# Side-chain changes in a nanobody against an oxidoreductase dimerisation domain

The starting design was a 113-residue nanobody (VHH), modelled against a bacterial pyridine nucleotide-disulphide oxidoreductase dimerisation domain-containing protein. All structures and effects described here were computed, and none was determined by experiment.

Target sequence: MAYTGLNEVEARRAGFHPVSGFVTVQSRATAYPGASPIHIRLVADRPTGRLLGAQMVGKEGAVGRTNVVAACLHRPTPLEELALMDLCYAPPFSPSWDPLHIAAQECLKKF

Starting binder sequence: EVQLVESGGGVVQPGGSLRLSCVASRIPVSLHNMAWYRQTPGNQRDWLATIFSSGRIAYADSVKGRFTVSRDNAKNTVYLQMNSLRPEDTALYYCRDFKYDYWGQGTLVTVSS

This is the structural model for those sequences.
């Protein structure tokens, strides 16, 4: 399990109004070798829309994607920015949505 | 300097409606995340709703379904439509800009028979 920032319980204790999005998707497009399931939870603050944390489990790609969230947490980062962020490790292969984009969209639905 | 001016508060009966306005100066409300809060004496300000620059809206559970936030970019104004008002909605209502963290002076809403 890879994690960064706050889970929902920790966010409530810190005085935020957390909301979570949870998805299970493939770590890359199924057309590419080595795709495997990745489970992603993103936590955001409802009043501000900012990202608060993430927890991820997967055979491949969980640590790398957790580090993307960790980098975003060095300053207040809107969840909507993550949902649209052009992530360099994926762009040359397809217009398909990165697992982080899918997780961010699922979390935004819970607002 | 940025100013946020709330208006539209007043006295209404339970079950009534009010529309609050927040007129902003020197910031475009379309490019900022704008929020409504309320405060009763002796308590911290409670978050009610945010309208994000993207157009996405979030509501606190206590007001979801009764309150609606909107904006009019031509008038540089954010609105809070409050329906089905209850005595516990009596409070001073504030508009907030998140980018520069400015607050208005507030407008008083009293829900009373």
């Amino acid at each position: 399990m890879a994690y960064t920032g706050l889970n929902e319980v920790e966010a409530r204790r810190a005085g935020f109004h957390p909301v979570s999005g949870f998805v299970t998707v493939q770590s890359r497009a199924t057309a590419y070798p080595g795709a495997s399931p990745i489970h992603i939870r993103l936590v955001a603050d409802r009043p501000t829309g900012r990202l608060l944390g993430a927890q991820m489990v997967g055979k491949e790609g969980a640590v790398g994607r957790t580090n993307v969230v960790a980098a975003c947490l060095h300053r207040p980062t809107p969840l909507e920015e993550l949902a649209l962020m052009d992530l360099c490790y994926a762009p040359p292969f397809s217009p398909s949505w990165d697992p982080l984009h899918i997780a961010a969209q699922e979390c935004l639905k819970k607002f | 300097e940025v100013q946020l001016v709330e208006s539209g508060g007043g006295v209404v009966q339970p079950g009534g409606s009010l529309r609050l306005s927040c007129v902003a100066s020197r910031i475009p409300v379309s490019l900022h995340n704008m929020a409504w809060y309320r405060q009763t004496p002796g308590n911290q300000r409670d978050w009610l709703a945010t309208i994000f620059s993207s157009g996405r809206i979030a509501y606190a559970d206590s007001v979801k379904g009764r309150f609606t936030v909107s904006r009019d970019n031509a008038k540089n104004t954010v609105y809070l439509q409050m329906n089905s008002l209850r005595p516990e909605d009596t409070a001073l209502y504030y508009c907030r800009d998140f980018k520069y963290d400015y607050w208005g002076q507030g407008t008083l809403v009293t829900v009373s028979s």

Numbering is sequential along each chain and follows no antibody scheme. The binder sat against the target loop from R46 to T48. Its framework residue W47 rested on target H17, R46 and P47, and F98 in CDR3 on P47 and T48. In CDR2, T50 hydrogen-bonded to the backbone of target P47, and F52 covered T48, G49 and F111. Binder S54 and R56 both engaged the helical target residue E80, with R56 also reaching L108, while A58 lay against F111. Target R46 was held by the binder's Y59 backbone and a salt bridge from D61, although the like-charged K64 was close by.

Each mutant was made from, and compared with, the best design so far, termed the reference.

## S54->T

The S54->T mutant was predicted to engage the target about as strongly as the reference did. In CDR2, threonine kept serine's hydrogen bond to target E80 and added some packing against it. The extra methyl group seemed tolerated without benefit, and serine was retained.

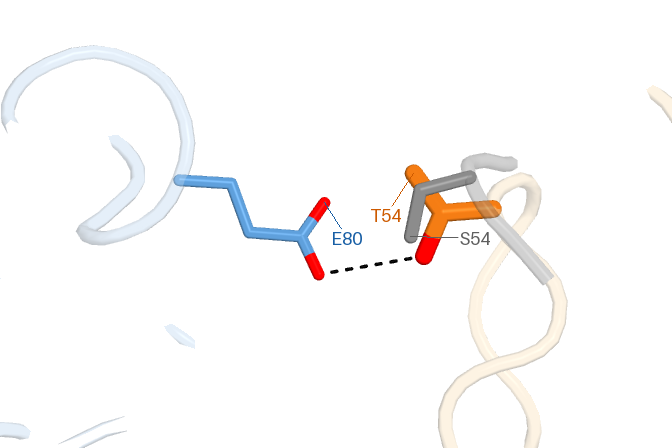
S54->T beside target E80, with the old side chain gray, the new one orange and target residues blue, as in all close-ups. In every panel, a dashed line is a polar contact in that particular model; only those that persist from model to model count as bonds in the text.

## T50->L + R56->N + Y59->E

With T50->L + R56->N + Y59->E swapped in, the design became a much weaker binder in the model and was discarded. No reliable pose emerged. Within CDR2, leucine lacked the hydroxyl that had bound the target P47 backbone, and asparagine could not replace arginine's salt bridge to E80. Glutamate also replaced an aromatic ring, and the separate effects were unresolved.

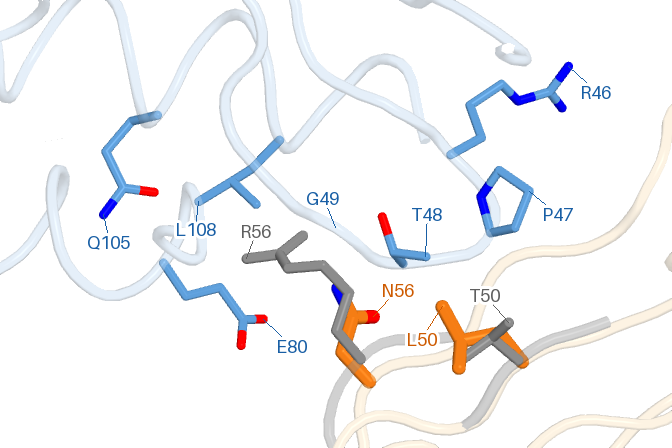
R56->N and T50->L, overlaid on the reference pose, near target P47, E80 and L108.

## S54->L

The S54->L mutant lost much of its predicted affinity and was dropped. Its position on the target became uncertain. Leucine could not hydrogen-bond to target E80 as serine and threonine had, and its hydrophobic bulk probably fitted poorly beside the carboxylate.

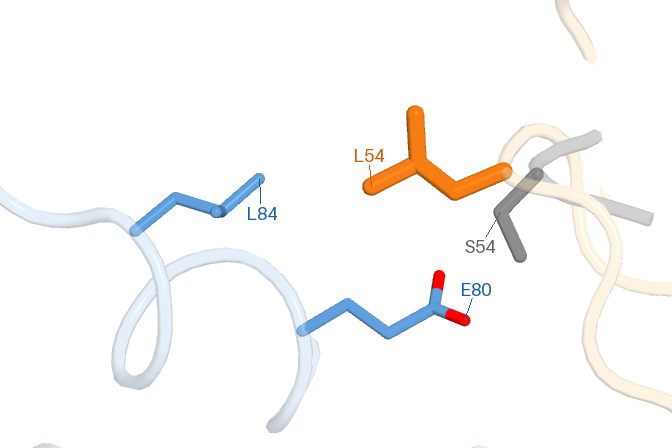
S54->L near target E80 and L84.

## K99->P

Relative to the reference, K99->P was predicted to favor complex formation, and this mutant became the new reference. The CDR3 lysine had made no persistent contact, whereas proline lay against P78 in a target loop and may also have stiffened CDR3.

Contacts shifted elsewhere too. Binder N33 gained hydrogen bonds to target E80 and the T48 backbone, and binder F52 exchanged contact with T48 for E80. Binder S54 and R56 lost their polar bonds to E80.

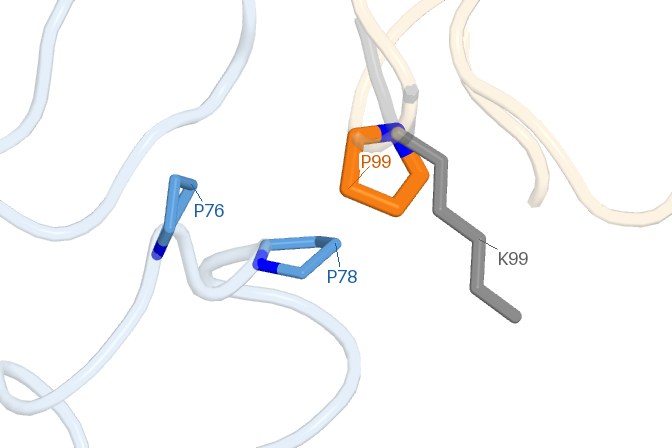
K99->P near target P76 and P78, with the old binder overlaid on the new pose.

## F98->E

Computationally, the binder carrying F98->E bound very unfavorably compared with the reference, so phenylalanine was kept. In the reference, this CDR3 ring spanned target T48, R50, P76, T77 and P78, whereas the mutant had no dependable pose. Despite the nearby arginine, a carboxylate was apparently a poor substitute for a broad nonpolar surface.

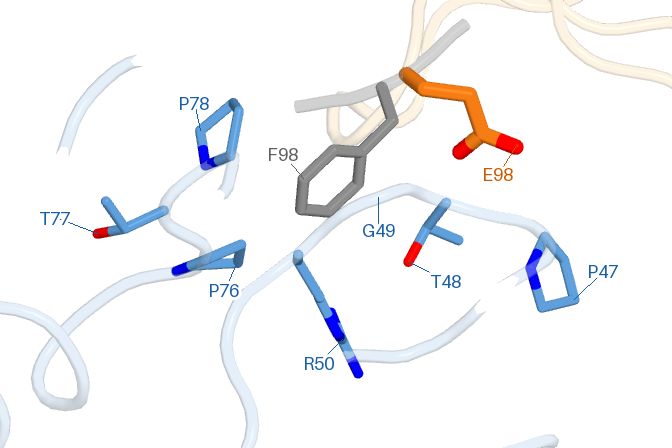
F98->E near target T48, R50 and P76 to P78.

## F52->Y

The F52->Y mutant was predicted to engage the target more strongly than the reference did, and replaced it. The CDR2 ring still covered target G49, E80 and F111, and its new hydroxyl reached the R46 backbone. Binder R56 also gained a hydrogen bond to the target K109 backbone. Adding polar contacts without sacrificing packing may have helped.

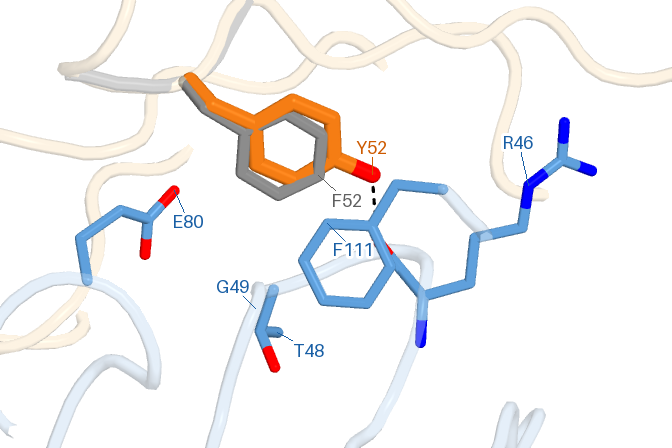
F52->Y among target R46, G49, E80 and F111.

## N33->Y + Y52->W + F98->Y

Swapping in N33->Y + Y52->W + F98->Y gave a far weaker predicted binder, which was not pursued. The complex could not be modelled with confidence. The changes enlarged a side chain in each CDR and removed the groups bonding to target T48, E80 and R46. Crowding was plausible, but no single change could be blamed.

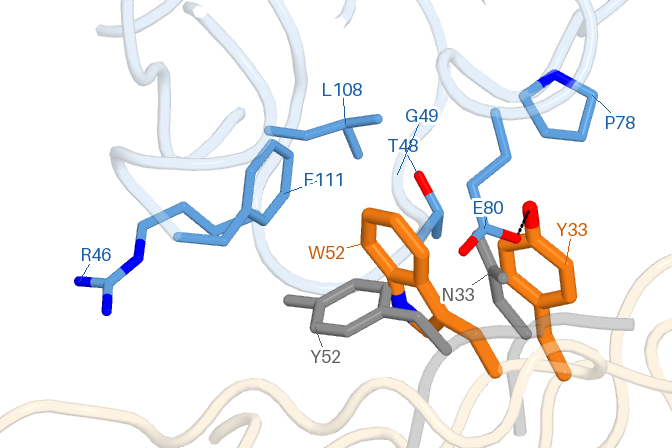
Y52->W and N33->Y near target R46, T48, E80 and F111.

## Y52->L

The Y52->L mutant roughly kept its computed affinity, and tyrosine stayed in the reference. Leucine still contacted target E80 and F111 but lost G49 and the R46 hydrogen bond, while binder R56 released the target backbone. New contacts from binder T50, S53 and A58, to target P47, E80 and F111 respectively, may have compensated. Neither a ring nor a hydroxyl appeared essential here.

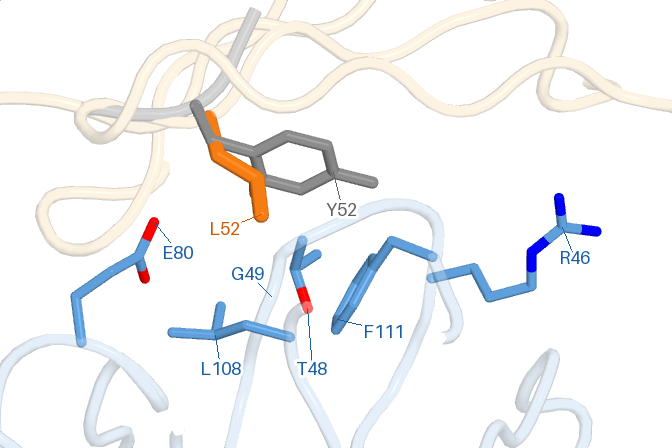
Y52->L among target R46, G49, E80 and F111.

## P99->V

Relative to the reference, P99->V was predicted to strongly disfavor complex formation and was rejected. Proline had rested on target P78, but the valine mutant had no well-defined pose. Since valine is also small and nonpolar, proline's ring shape or backbone restraint probably mattered more than hydrophobicity alone.

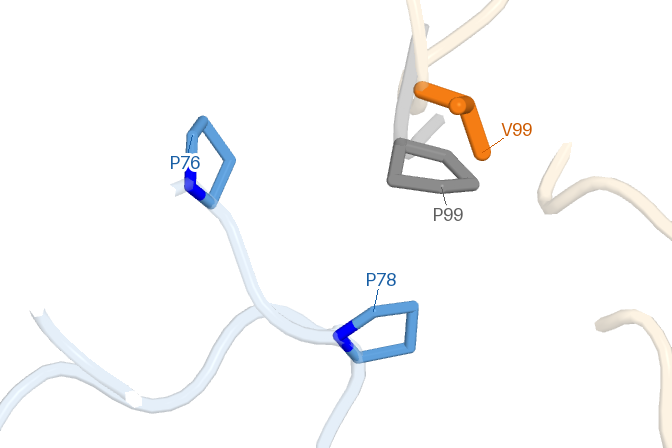
P99->V near target P76 and P78.

## A58->S + F98->V + P99->N

In the computed complex, the binder carrying A58->S + F98->V + P99->N bound far less favorably than the reference, which was retained. In CDR2, serine turned a marginal contact with target R46 into a hydrogen bond. In CDR3, valine reached only target T48, and asparagine left P78. Binder S54 and R56 regained their bonds to target E80 as N33 lost its own. Reduced CDR3 packing was a likely cause, though it was not isolated.

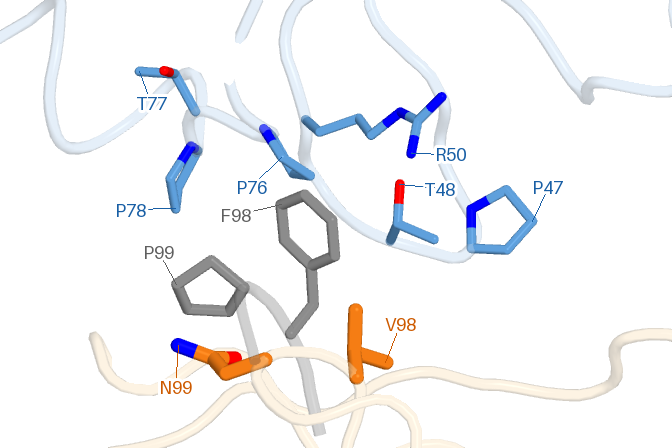
F98->V and P99->N near target T48, R50 and P76 to P78.

## S53->G + R56->N + P99->M

The S53->G + R56->N + P99->M mutant was predicted to engage the target much less strongly than the reference did and was set aside. In CDR2, glycine only grazed target E80, as serine had, and asparagine lost arginine's hold on L108 and K109. Binder N33 also released E80. Methionine preserved the contact with target P78, although it and glycine may both have loosened their loops.

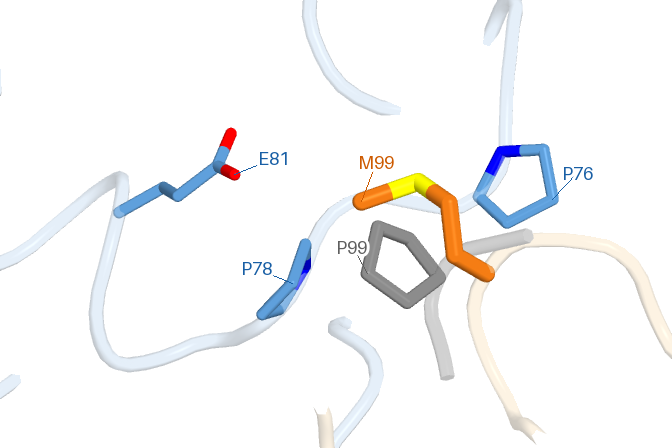
P99->M near target P76, P78 and E81.

## R96->E

With R96->E swapped in, the design was a weaker binder in the model, and arginine was kept. At the base of CDR3, arginine had only brushed target T48, and glutamate made no lasting contact. Binder R56 also detached from target L108 and K109. So little direct contact was lost at position 96 that the charge reversal may have acted indirectly.

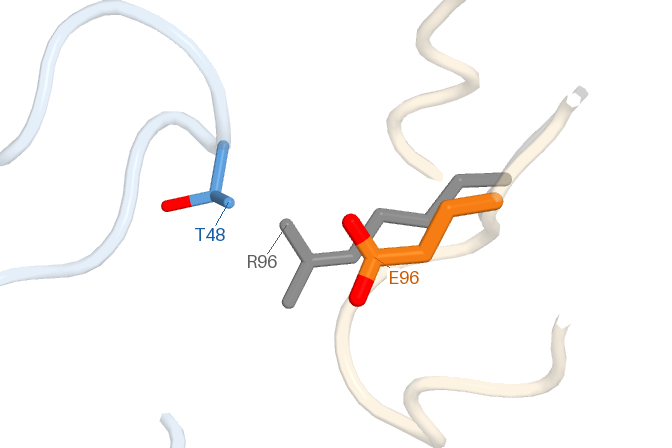
R96->E near target T48.

## S53->M + R56->I + A58->S

The S53->M + R56->I + A58->S mutant gained predicted affinity and became the reference. All three changes lay in CDR2. Methionine extended onto target P78 and E80, where serine had made little contact. Isoleucine gave up arginine's hydrogen bonds to the target backbone for nonpolar packing on helical L108. The new serine hydrogen-bonded to target R46, as did the binder Y59 backbone. Each side chain seemed suited to its neighbors, but the gain could be credited only to the set.

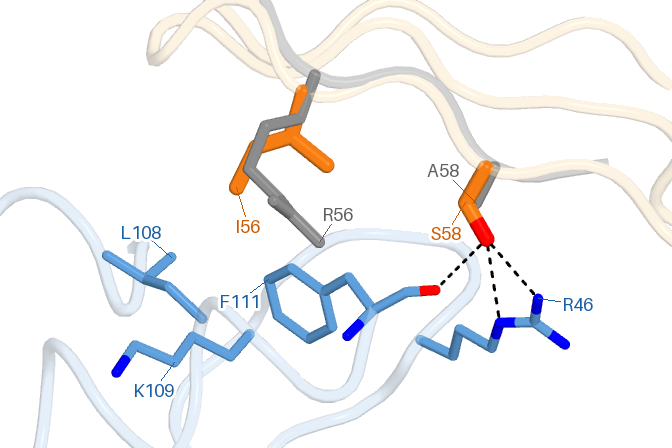
R56->I and A58->S near target R46, L108, K109 and F111.

## Y52->F + I56->R + F98->Y

Relative to the reference, Y52->F + I56->R + F98->Y was computed to heavily disfavor complex formation and was not adopted. In CDR2, phenylalanine lost the target R46 bond and G49 contact, while arginine traded packing on L108 for a bond to its backbone. In CDR3, tyrosine kept phenylalanine's contacts except target T77. These modest differences did not readily explain so large a decline.

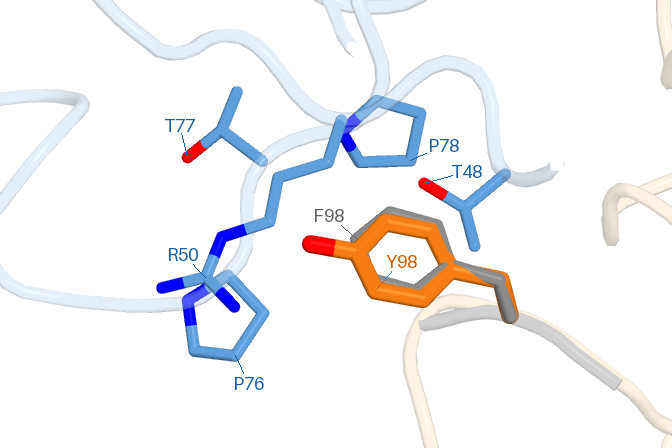
F98->Y against target T48, R50 and P76 to P78.

## N33->T

Computationally, the binder carrying N33->T bound unfavorably compared with the reference, so asparagine remained. This CDR1 amide had bridged the target T48 backbone and E80, whereas threonine, probably too short to do so, merely lay against T48. The backbones of binder M53 and S54 took up E80 instead, and binder I56 left target L108.

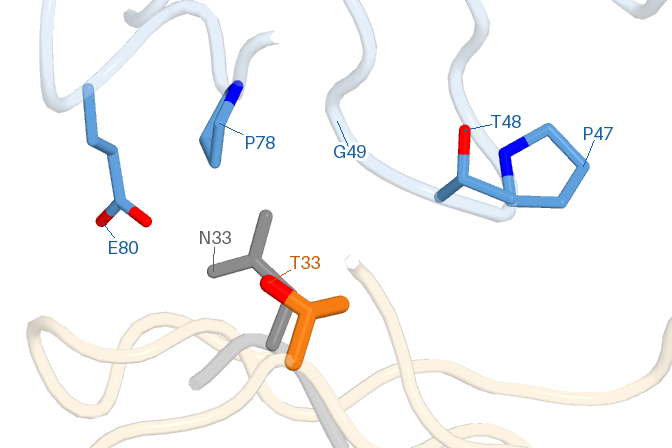
N33->T near target T48 and E80.

## N33->D

The N33->D mutant was predicted to engage the target far less strongly than the reference did and was discarded. No credible pose was found. Aspartate matches asparagine in size but lacks its hydrogen-bond donor and would place a negative charge beside target E80. Likely repulsion could explain why it fared worse than neutral threonine.

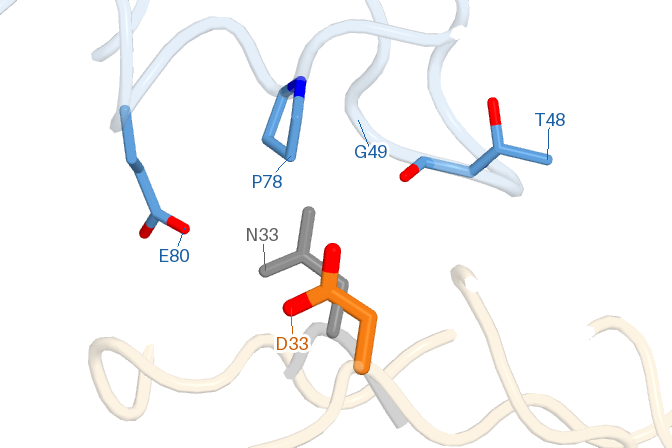
N33->D near target T48 and E80.

## A35->G + S58->G + F98->S

Swapping in A35->G + S58->G + F98->S produced a much weaker predicted binder, leaving the reference unchanged. Glycine in CDR1 lost a faint contact with target P47, and glycine in CDR2 lost the hydrogen bond to R46. Serine in CDR3 touched only T48 of the patch that phenylalanine had covered. Binder P99 reached target P76, but I56 left L108. The combined loss of side-chain surface probably accounted for the decline.

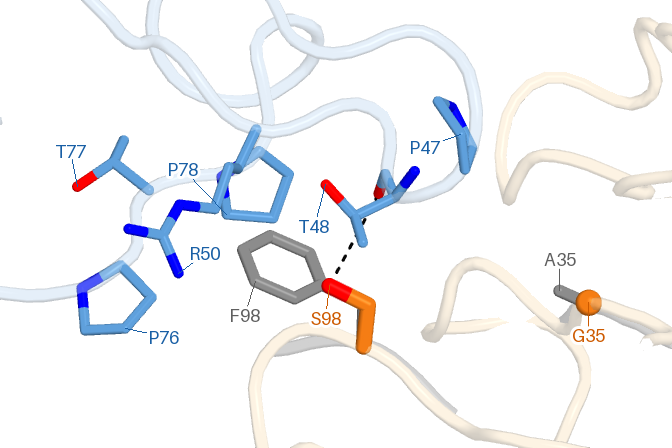
F98->S and A35->G near target P47, T48, R50 and P76 to P78.

## Y52->I + Y59->L + F98->V

The Y52->I + Y59->L + F98->V mutant suffered a large loss of computed affinity and was rejected. In CDR2, isoleucine contacted only target E80, while leucine preserved the backbone bond to R46. Valine in CDR3 reached only target T48, and binder M53 and P99 both came away from P78. Binder N33 also lost E80. Uncovering the target's proline-containing loop probably contributed, though the changes were not separated.

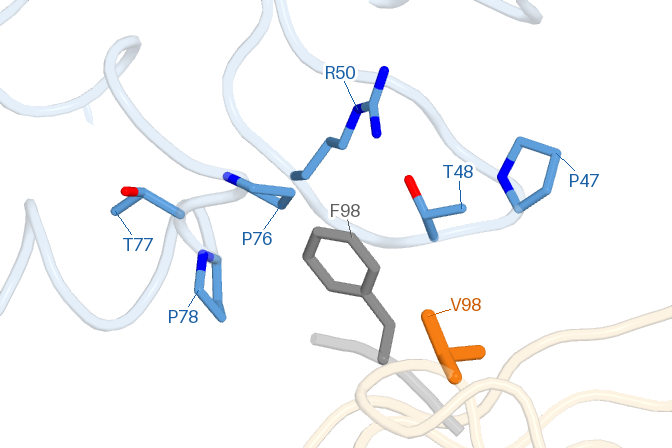
F98->V near target T48, R50 and P76 to P78.

## R96->K

Relative to the reference, R96->K was predicted to leave complex formation essentially unaffected, and arginine was retained. Lysine brushed target T48 just as arginine had. Together with the glutamate result, this suggested that charge mattered more than exact shape at this CDR3 position.

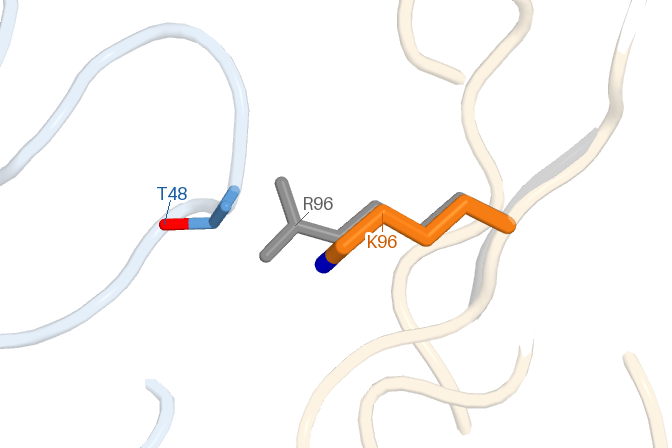
R96->K near target T48.

## The final design and the target's preferences

The best design carried F52->Y + S53->M + R56->I + A58->S + K99->P. It was predicted to bind far better than the starting design, with a confidently modelled interface.

Final binder sequence: EVQLVESGGGVVQPGGSLRLSCVASRIPVSLHNMAWYRQTPGNQRDWLATIYMSGIISYADSVKGRFTVSRDNAKNTVYLQMNSLRPEDTALYYCRDFPYDYWGQGTLVTVSS

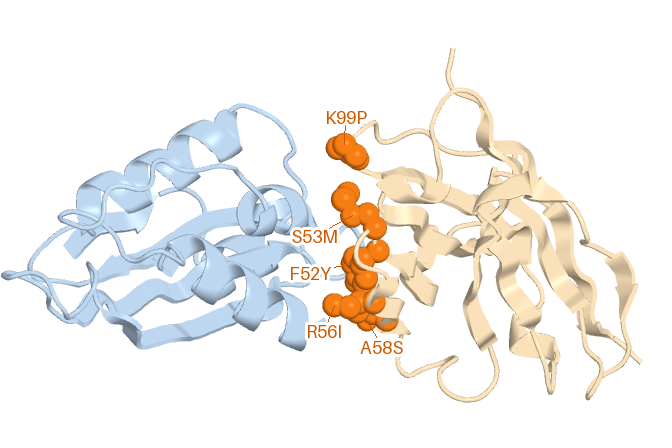
The final complex, with the target pale blue, the binder pale orange and side chains that differ from the start shown as orange spheres.

The predictions favored nonpolar cover of the target loop from P76 to P78, supplied by binder F98 and P99 with M53 alongside. Every mutant that replaced F98 or P99 fared much worse, although only F98->E and P99->V were tested alone. They also favored a neutral amide at binder position 33, bridging target E80 and the T48 backbone.

Target G49 and F111 were well served by binder Y52, although leucine was comparable. Binder W47, T50, S58 and the Y59 backbone held target R46 and P47, and binder I56 covered L108. Support for M53, I56 and S58 rested on their joint introduction.

The modelled interface accepted serine or threonine at binder position 54, and arginine or lysine at 96. The predictions argued against leucine at 54, threonine at 33, valine at 99, and acidic side chains at 33, 96 or 98.